Side-Chain Changes in a Nanobody Modelled Against a DUF6916 Domain

The starting design was a nanobody (VHH) that sat against its target mainly through the CDR3 loop. The target was a DUF6916 domain-containing protein from an Actinomycetes bacterium. All structures and binding outcomes described here were computed, not measured.

Target sequence: MLETFTADTFRPLLEERFELVVDEETRFEVELTEVTESGTPGAERRSQFALVFSGPTDPILPQRIYGLEHPQLGSFYLFLVPIAAGRYEAVFT

Starting nanobody: QVQLVESGGGLVQSGDSLRLSCTASGRTSSILLMGWYRQAPGKRRELVADIVGGDTTNYADSVKGRFTISRDNTKDTVYLQMNSLKPEDTAVYYCNAYDGGVLHLYWGKGTQVTVSS

In silico complex, binder last:
């Protein structure tokens, strides 16, 4: 199923853990710590928003598309950018 | 929702060049990133290069300096210029595209590149 993701998709999942999949042998647990939206809720088009996850601090995971898994959302993909040690951001525009 | 079609593969000799192209069609307005992966027999599929937007590129160490990725912003087409090819570059090359709106990764069917010594 291909549906549009919005800030409201993720806001109920703040502080929940997601599985981040690096490859067949390597997975990390990450936690959704921030959902930040720049538009007005209820607008006709999706507002820009960002997600921040806490995750590995040493080594820092490189900027890359990663698979993520969550019981409520299933499997999906995010382009994550390390913005600080242990902080990984996805921006939706 | 998005279809990817690769072209440009073939059989070449060591030291030759090839240029791959991949065109996306369908609902392409949310595609953030396009790229190339390759898979040799008995090996895992590995990233070769990708491009975010029109100009931010990333390369695997094994191809850096020899391969160049570029993207035509007036068309949903990405190119991979492969210079100084080696037998180790022999693989099926797959185009991919990441749709940041629906969080989905699309793959092409692949194009064979064979480099003879």
């Amino acid at each position: 199923m291909l549906e549009t993701f919005t800030a409201d998709t993720f806001r109920p999942l703040l502080e929940e853990r997601f599985e981040l999949v690096v490859d067949e042998e390597t997975r990390f647990e990450v936690e959704l710590t921030e959902v930040t939206e720049s538009g007005t809720p209820g607008a006709e088009r999706r507002s820009q928003f960002a997600l921040v996850f806490s995750g590995p601090t040493d080594p820092i995971l490189p900027q890359r598309i990663y698979g993520l898994e969550h019981p409520q959302l299933g499997s999906f993909y995010l382009f994550l950018v390390p913005i600080a040690a242990g902080r990984y951001e996805a921006v939706f525009t | 929702q998005v279809q990817l079609v690769e072209s440009g593969g073939g059989l070449v000799q060591s030291g030759d060049s090839l240029r791959l192209s991949c065109t996306a069609s369908g609902r392409t307005s949310s595609i953030l990133l396009m790229g190339w992966y390759r898979q040799a027999p008995g090996k895992r599929r590995e990233l070769v290069a990708d491009i975010v937007g029109g100009d931010t590129t990333n390369y695997a160490d094994s191809v850096k300096g020899r391969f160049t990725i570029s993207r035509d912003n007036t068309k949903d087409t990405v190119y991979l210029q492969m210079n100084s090819l080696k037998p180790e570059d022999t693989a099926v090359y797959y185009c991919n595209a990441y749709d940041g709106g629906v969080l989905h990764l699309y793959w092409g069917k692949g194009t064979q590149v064979t480099v003879s010594s």

Residues are numbered sequentially along each chain, without an antibody numbering scheme. In CDR3, Y98 lay across target I65, Y77, L78 and F79 and hydrogen-bonded to the backbone of Y77. Binder L103 nestled among target F5, F76, L78 and F92, while the main chains of binder G101 and L103 paired with those of target F5 and Y77, respectively. Binder V102 and H104 touched the target's N-terminus, and L105 rested on target Y77.

Outside CDR3, binder L32 and L33 (CDR1) and V52 (CDR2) gathered around target F79, with L33 also reaching I65. Framework R44 formed a salt bridge with target E25. Each variant was built on, and compared with, the best design up to that point, called the reference.

1. The predicted effect of L103S on binding was unfavorable. Serine kept the main-chain pairing with target Y77, added a hydrogen bond to that residue's backbone, and still touched target F5 and F76. It no longer reached L78 or F92, however. The added polar bond apparently did not make up for the hydrophobic burial that leucine had provided, and the starting design remained the reference.

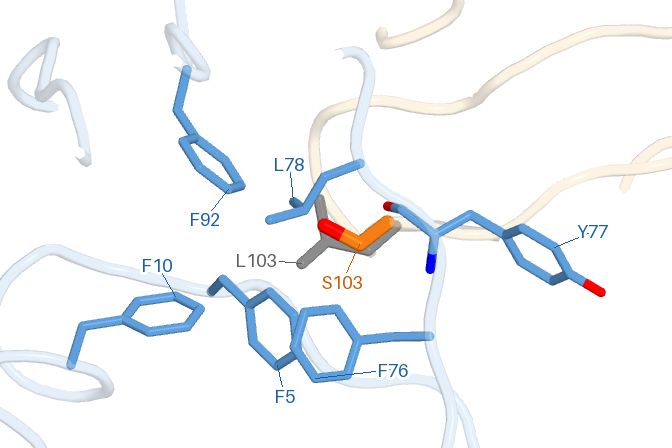
L103S is shown with target F5, F10, F76, Y77, L78 and F92; in the close-ups, old side chains are gray, new ones orange and target residues blue. Only one of the repeated predictions is pictured each time, with dashes for its possible hydrogen bonds; some don't hold up in repeat predictions, and the text doesn't count them.

2. When Y98A was made, predicted binding went down sharply. The tyrosine had covered target I65, Y77, L78 and F79 and bonded to the Y77 backbone, whereas the alanine variant could not be placed reliably on the target. A methyl group can neither span that surface nor form a hydrogen bond, which suggested that the ring was a principal anchor. The swap was dropped.

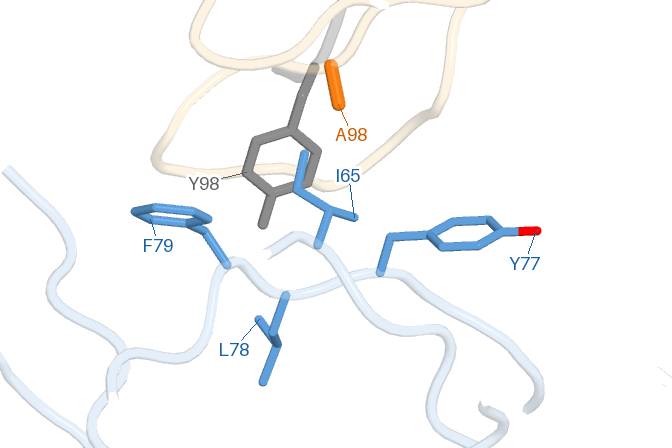
Y98A is shown beside target I65, Y77, L78 and F79.

3. With L103F, modelled affinity worsened. Leucine's contacts with target F5, F76, L78 and F92 gave way to an uncertain binding arrangement, and the reference stood. Phenylalanine is also hydrophobic, but it is larger and more rigid. Taken with the serine result, this implied that the pocket selected for size and shape as well as nonpolar character.

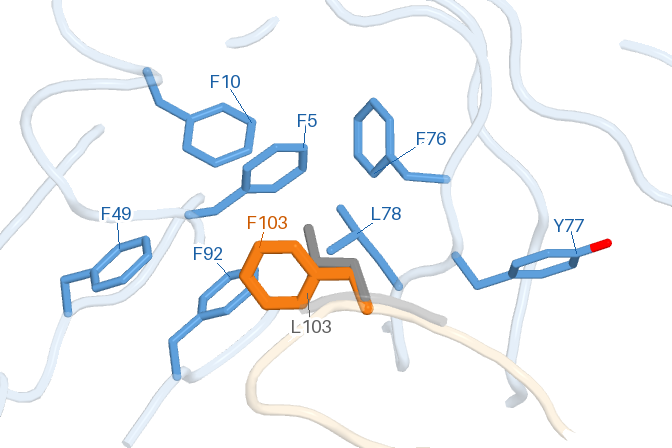
L103F is shown among target F5, F10, F49, F76, Y77, L78 and F92.

4. G100Q gave a binder predicted to be tighter than the reference. The glycine in CDR3 had only grazed target R46 and F92. Glutamine lay against F92 and hydrogen-bonded to the backbone of V91, so its length and amide tip probably put an underused part of the target's C-terminal segment to work. This variant became the reference.

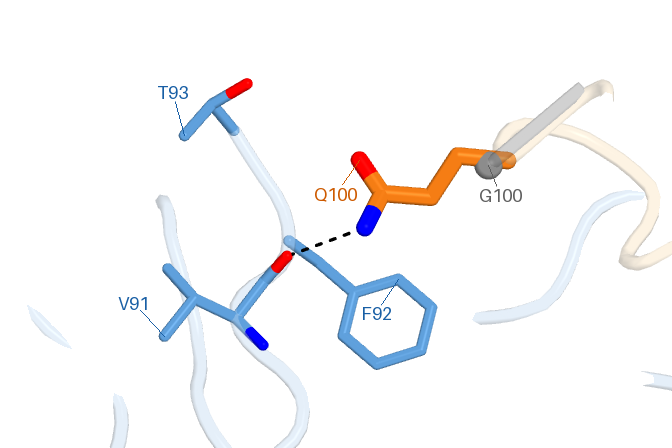
G100Q is shown next to target V91, F92 and T93.

5. The Y98W variant was predicted to gain affinity. Tryptophan preserved the tyrosine's contacts, including the bond to the backbone of target Y77, and extended to target F92. The indole offers a broader face while retaining a hydrogen-bond donor, which plausibly explained the gain. Nearby, binder Q100 exchanged its bond to target V91 for bonds to the backbone and side chain of T93. Binder L103 also reached target F10, while binder L32 left target F79. The new reference carried G100Q+Y98W.

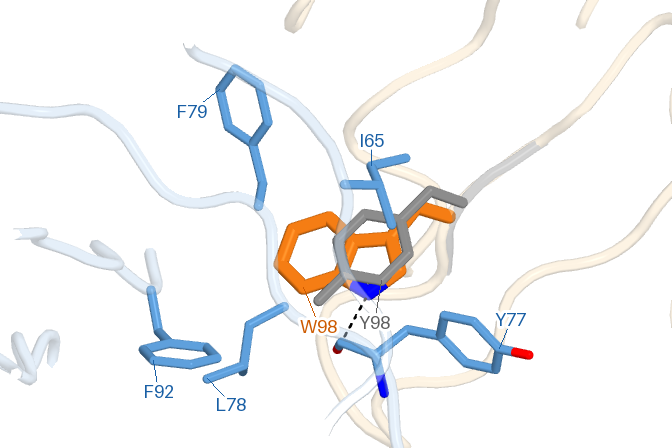
Y98W is shown against target I65, Y77, L78, F79 and F92.

6. With W98H+G101K+L103G included, the binder was predicted to fall far short of the reference. Histidine kept the bond to target Y77 but lost F92, and glycine at 103 retained only its main-chain pairing, vacating the hydrophobic pocket. Lysine at 101 still paired with target F5 and bonded to the T93 backbone, while binder Q100 shifted from T93 to target L78, F79 and V91. Lost nonpolar packing was a likely cause, although the swaps could not be weighed separately. None was kept.

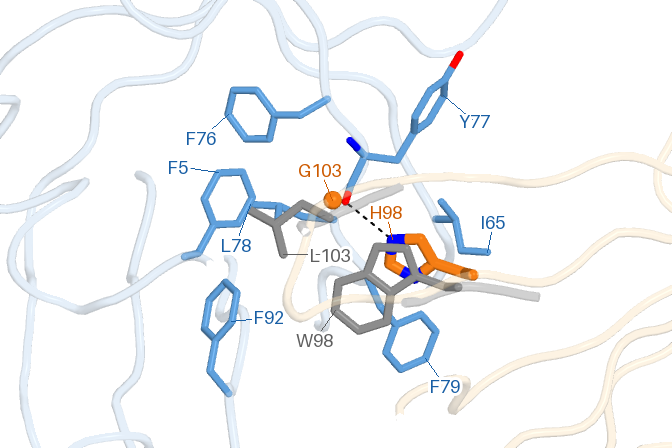
W98H and L103G are shown with target F5, I65, F76, Y77, L78, F79 and F92.

7. The computed effect of Q100L+V102K+L105Y was strongly unfavorable. In the reference, Q100 bonded to target T93 and, through its own backbone, to R46; V102 touched target L2; and L105 lay on target I65 and Y77. The variant had no dependable placement and was discarded. It removed a hydrogen-bonding amide, put a charge at a nonpolar contact and enlarged a packed side chain, any of which could have contributed.

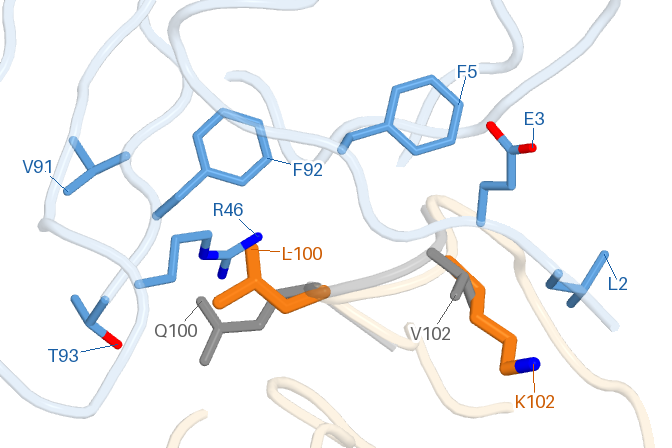
Q100L and V102K are shown near target L2, E3, F5, R46, V91, F92 and T93, with the variant overlaid on the earlier design's pose.

8. When T56R was introduced, predicted binding stayed about where it was. Neither threonine nor arginine at this CDR2 position made lasting contact with the target, so the added length and charge presumably had nothing to act on. The reference was unchanged.

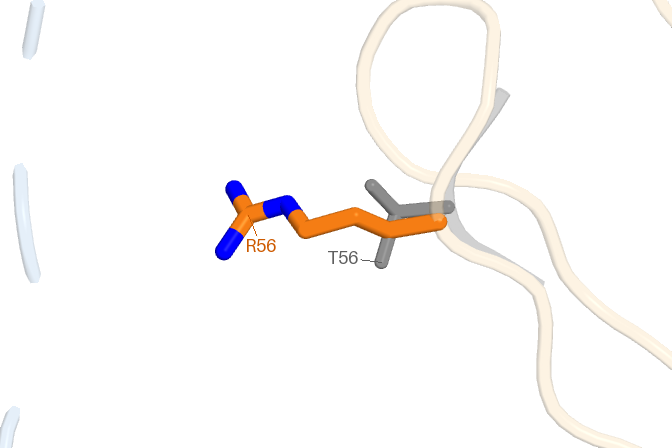
T56R is shown with no target residue close enough to be drawn.

9. With G54S+T56R+H104S, modelled affinity was roughly maintained. Both CDR2 positions stayed clear of the target. Serine at 104 gave up the histidine's contact with target L2 and only brushed Y77, and binder Q100 lost its bond to the T93 side chain. Those contacts seemed dispensable in this combination, but the swaps brought no clear advantage and were not adopted.

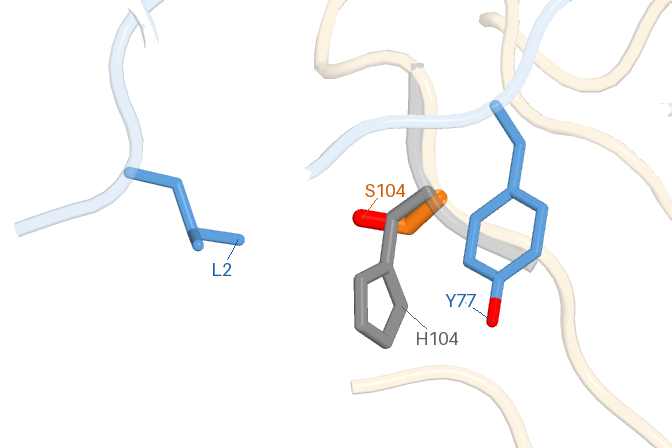
H104S is shown with target L2 and Y77.

10. L33I+D50L+V102I gave a binder predicted to be far looser than the reference. Beforehand, L33 had rested on target I65 and F79, V102 had touched target L2, and D50 in CDR2 had made no consistent contact. Afterwards, no trustworthy arrangement of the complex emerged, and the set was dropped. Although L33I and V102I looked conservative, this variant alone could not show which swap mattered.

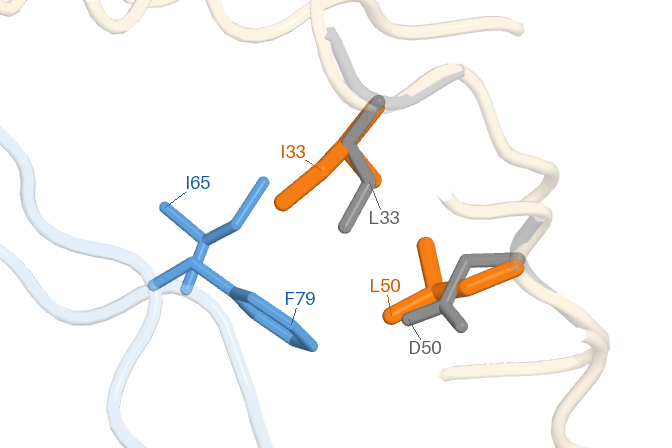
L33I and D50L are shown near target I65 and F79, with the variant superimposed on the earlier design's pose.

11. The single L33I variant was predicted to lose a great deal of affinity. It too lacked a reliable placement, so this swap was sufficient to produce a decline like the preceding one. Isoleucine has leucine's volume but branches closer to the backbone, which may have spoiled the fit against target I65 and F79 or altered CDR1 itself. Leucine was retained.

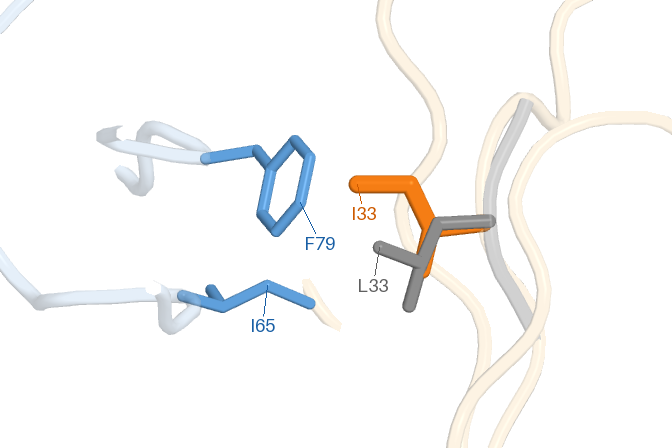
L33I is shown by target I65 and F79, with the variant placed on the earlier design's pose.

12. Carrying L33G+G101K+V102D, the binder was expected to underperform the reference. Glycine at 33 lost target F79 and scarcely met I65, aspartate at 102 only skimmed target L2, E3 and F5, and lysine at 101 simply kept the main-chain pairing with F5. Binder W98 also lost target F92, and Q100 lost its bonds to T93. New contacts of binder R44 with target E24 and binder V52 with target I65 apparently did not compensate. No single swap could be blamed, and none was carried forward.

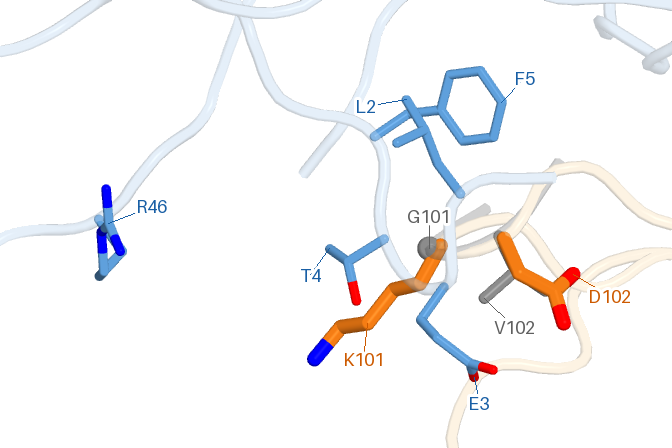
G101K and V102D are shown alongside target L2, E3, T4, F5 and R46.

13. The predicted effect of L33R was markedly unfavorable. Leucine's contact with target I65 and F79 was replaced by an unresolved binding mode, and the swap was rejected. A long, charged side chain was probably ill suited to that nonpolar surface. Because the glycine-containing variant had suffered less, a misfitting side chain at 33 may have been more disruptive than an absent one, though the accompanying swaps clouded that comparison.

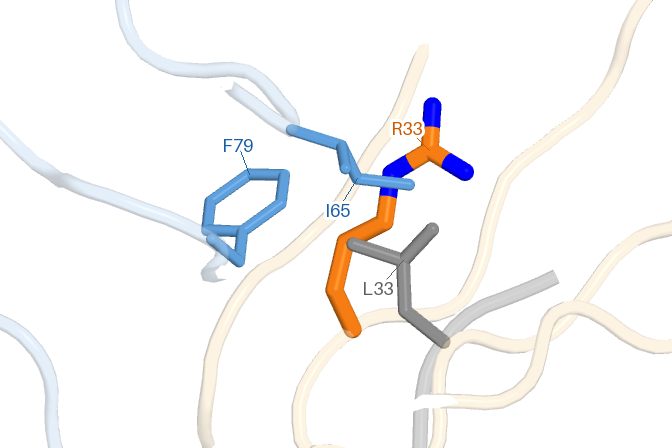
L33R is shown facing target I65 and F79.

14. When L105I was made, predicted binding dropped steeply. Isoleucine still touched target Y77 but no longer reached I65. The effect spread along CDR3, as W98 lost target F92 and L103 lost target F10. Branching near the backbone may have changed how the whole loop was seated, although these modest contact losses did not fully explain so large a decline. The reference kept its leucine.

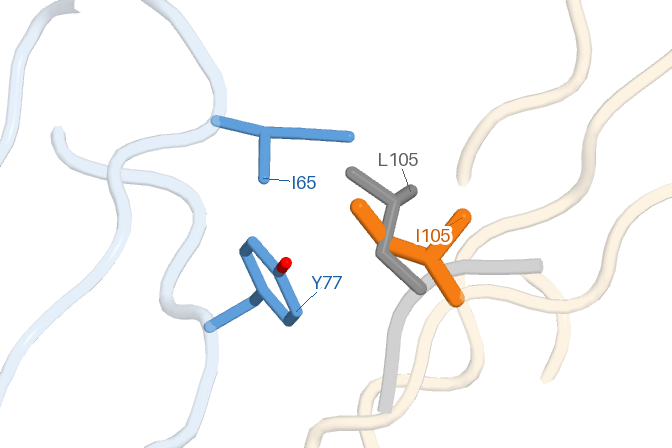
L105I is shown with target I65 and Y77.

15. With G54S+G101L+H104R, modelled affinity improved. Leucine at 101 preserved the main-chain pairing with target F5 and added packing against R46, whose long side chain offers nonpolar surface. Arginine at 104 touched target L2 as histidine had, serine at 54 stayed off the target, and binder V102 gained a contact with target T4. The extra packing was a plausible source of the gain, but no swap was tested alone. All three passed into the new reference.

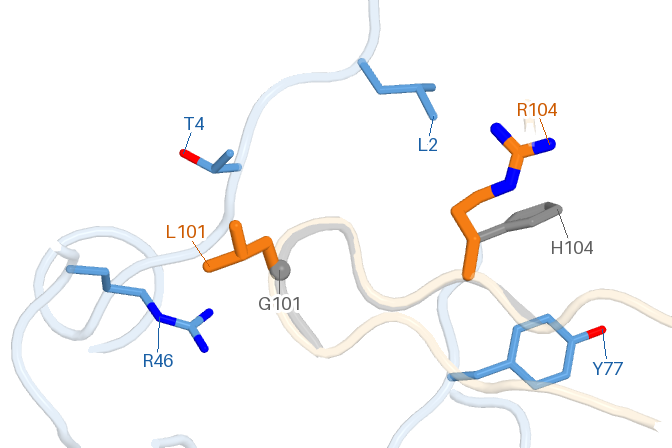
G101L and H104R are shown with target L2, T4, R46 and Y77.

16. W98F gave a binder predicted to be looser than the reference. Phenylalanine still covered target I65, Y77, L78 and F79, but it missed F92 and had no donor for the Y77 backbone. Binder Q100 also stopped packing against target T93, and R104 left target L2. Across the residues tried at 98, both a broad ring and a hydrogen-bond donor appeared to matter. Tryptophan was retained.

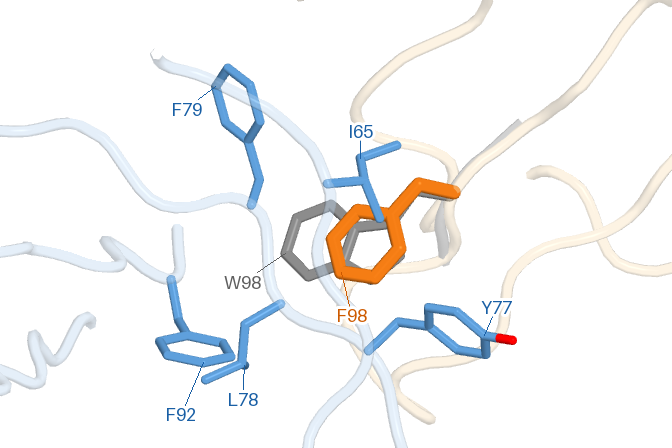
W98F is shown against target I65, Y77, L78, F79 and F92.

The best design overall was variant 15, which carried G54S+Y98W+G100Q+G101L+H104R. It was predicted to bind far better than the starting nanobody, and its interface was modelled with confidence.

Final nanobody: QVQLVESGGGLVQSGDSLRLSCTASGRTSSILLMGWYRQAPGKRRELVADIVGSDTTNYADSVKGRFTISRDNTKDTVYLQMNSLKPEDTAVYYCNAWDQLVLRLYWGKGTQVTVSS

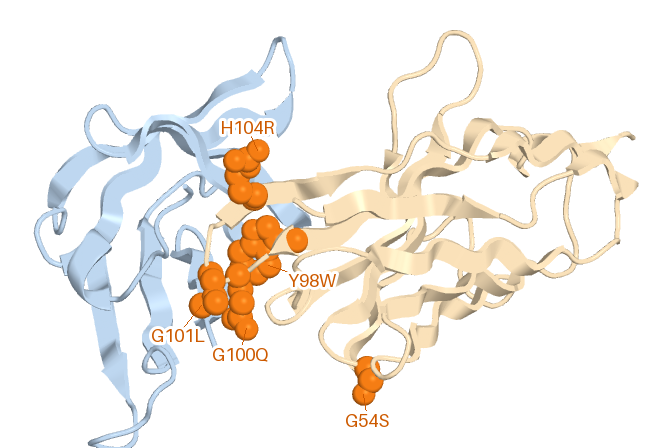
The whole final complex is shown with the target in pale blue, the binder in pale orange and the side chains that differ from the start as orange spheres.

The predictions favored a binder that fitted closely over the target's hydrophobic strands while pairing its main chain with target F5 and Y77. Binder position 98 was best served by tryptophan, which spanned target I65 and Y77 through F79, reached F92 and bonded to the Y77 backbone. Leucine was preferred at 103, in the pocket of target F5, F10, F76, L78 and F92; at 33, against I65 and F79; and at 105, against I65 and Y77. Glutamine at 100 supplied hydrogen bonds to target R46 and T93.

At the margins, the best model had binder L101 against target R46, V102 against target L2 and T4, V52 against target F79, and R44 in salt bridges with target D23 and E25, though their individual contributions were not established. Binder positions 54, 56 and 104 appeared tolerant of the changes tried. The predictions argued against shrinking the ring at 98 or removing its donor, against a small polar or bulky aromatic residue at 103, against arginine at 33, and against treating isoleucine as a substitute for leucine at 33 or 105.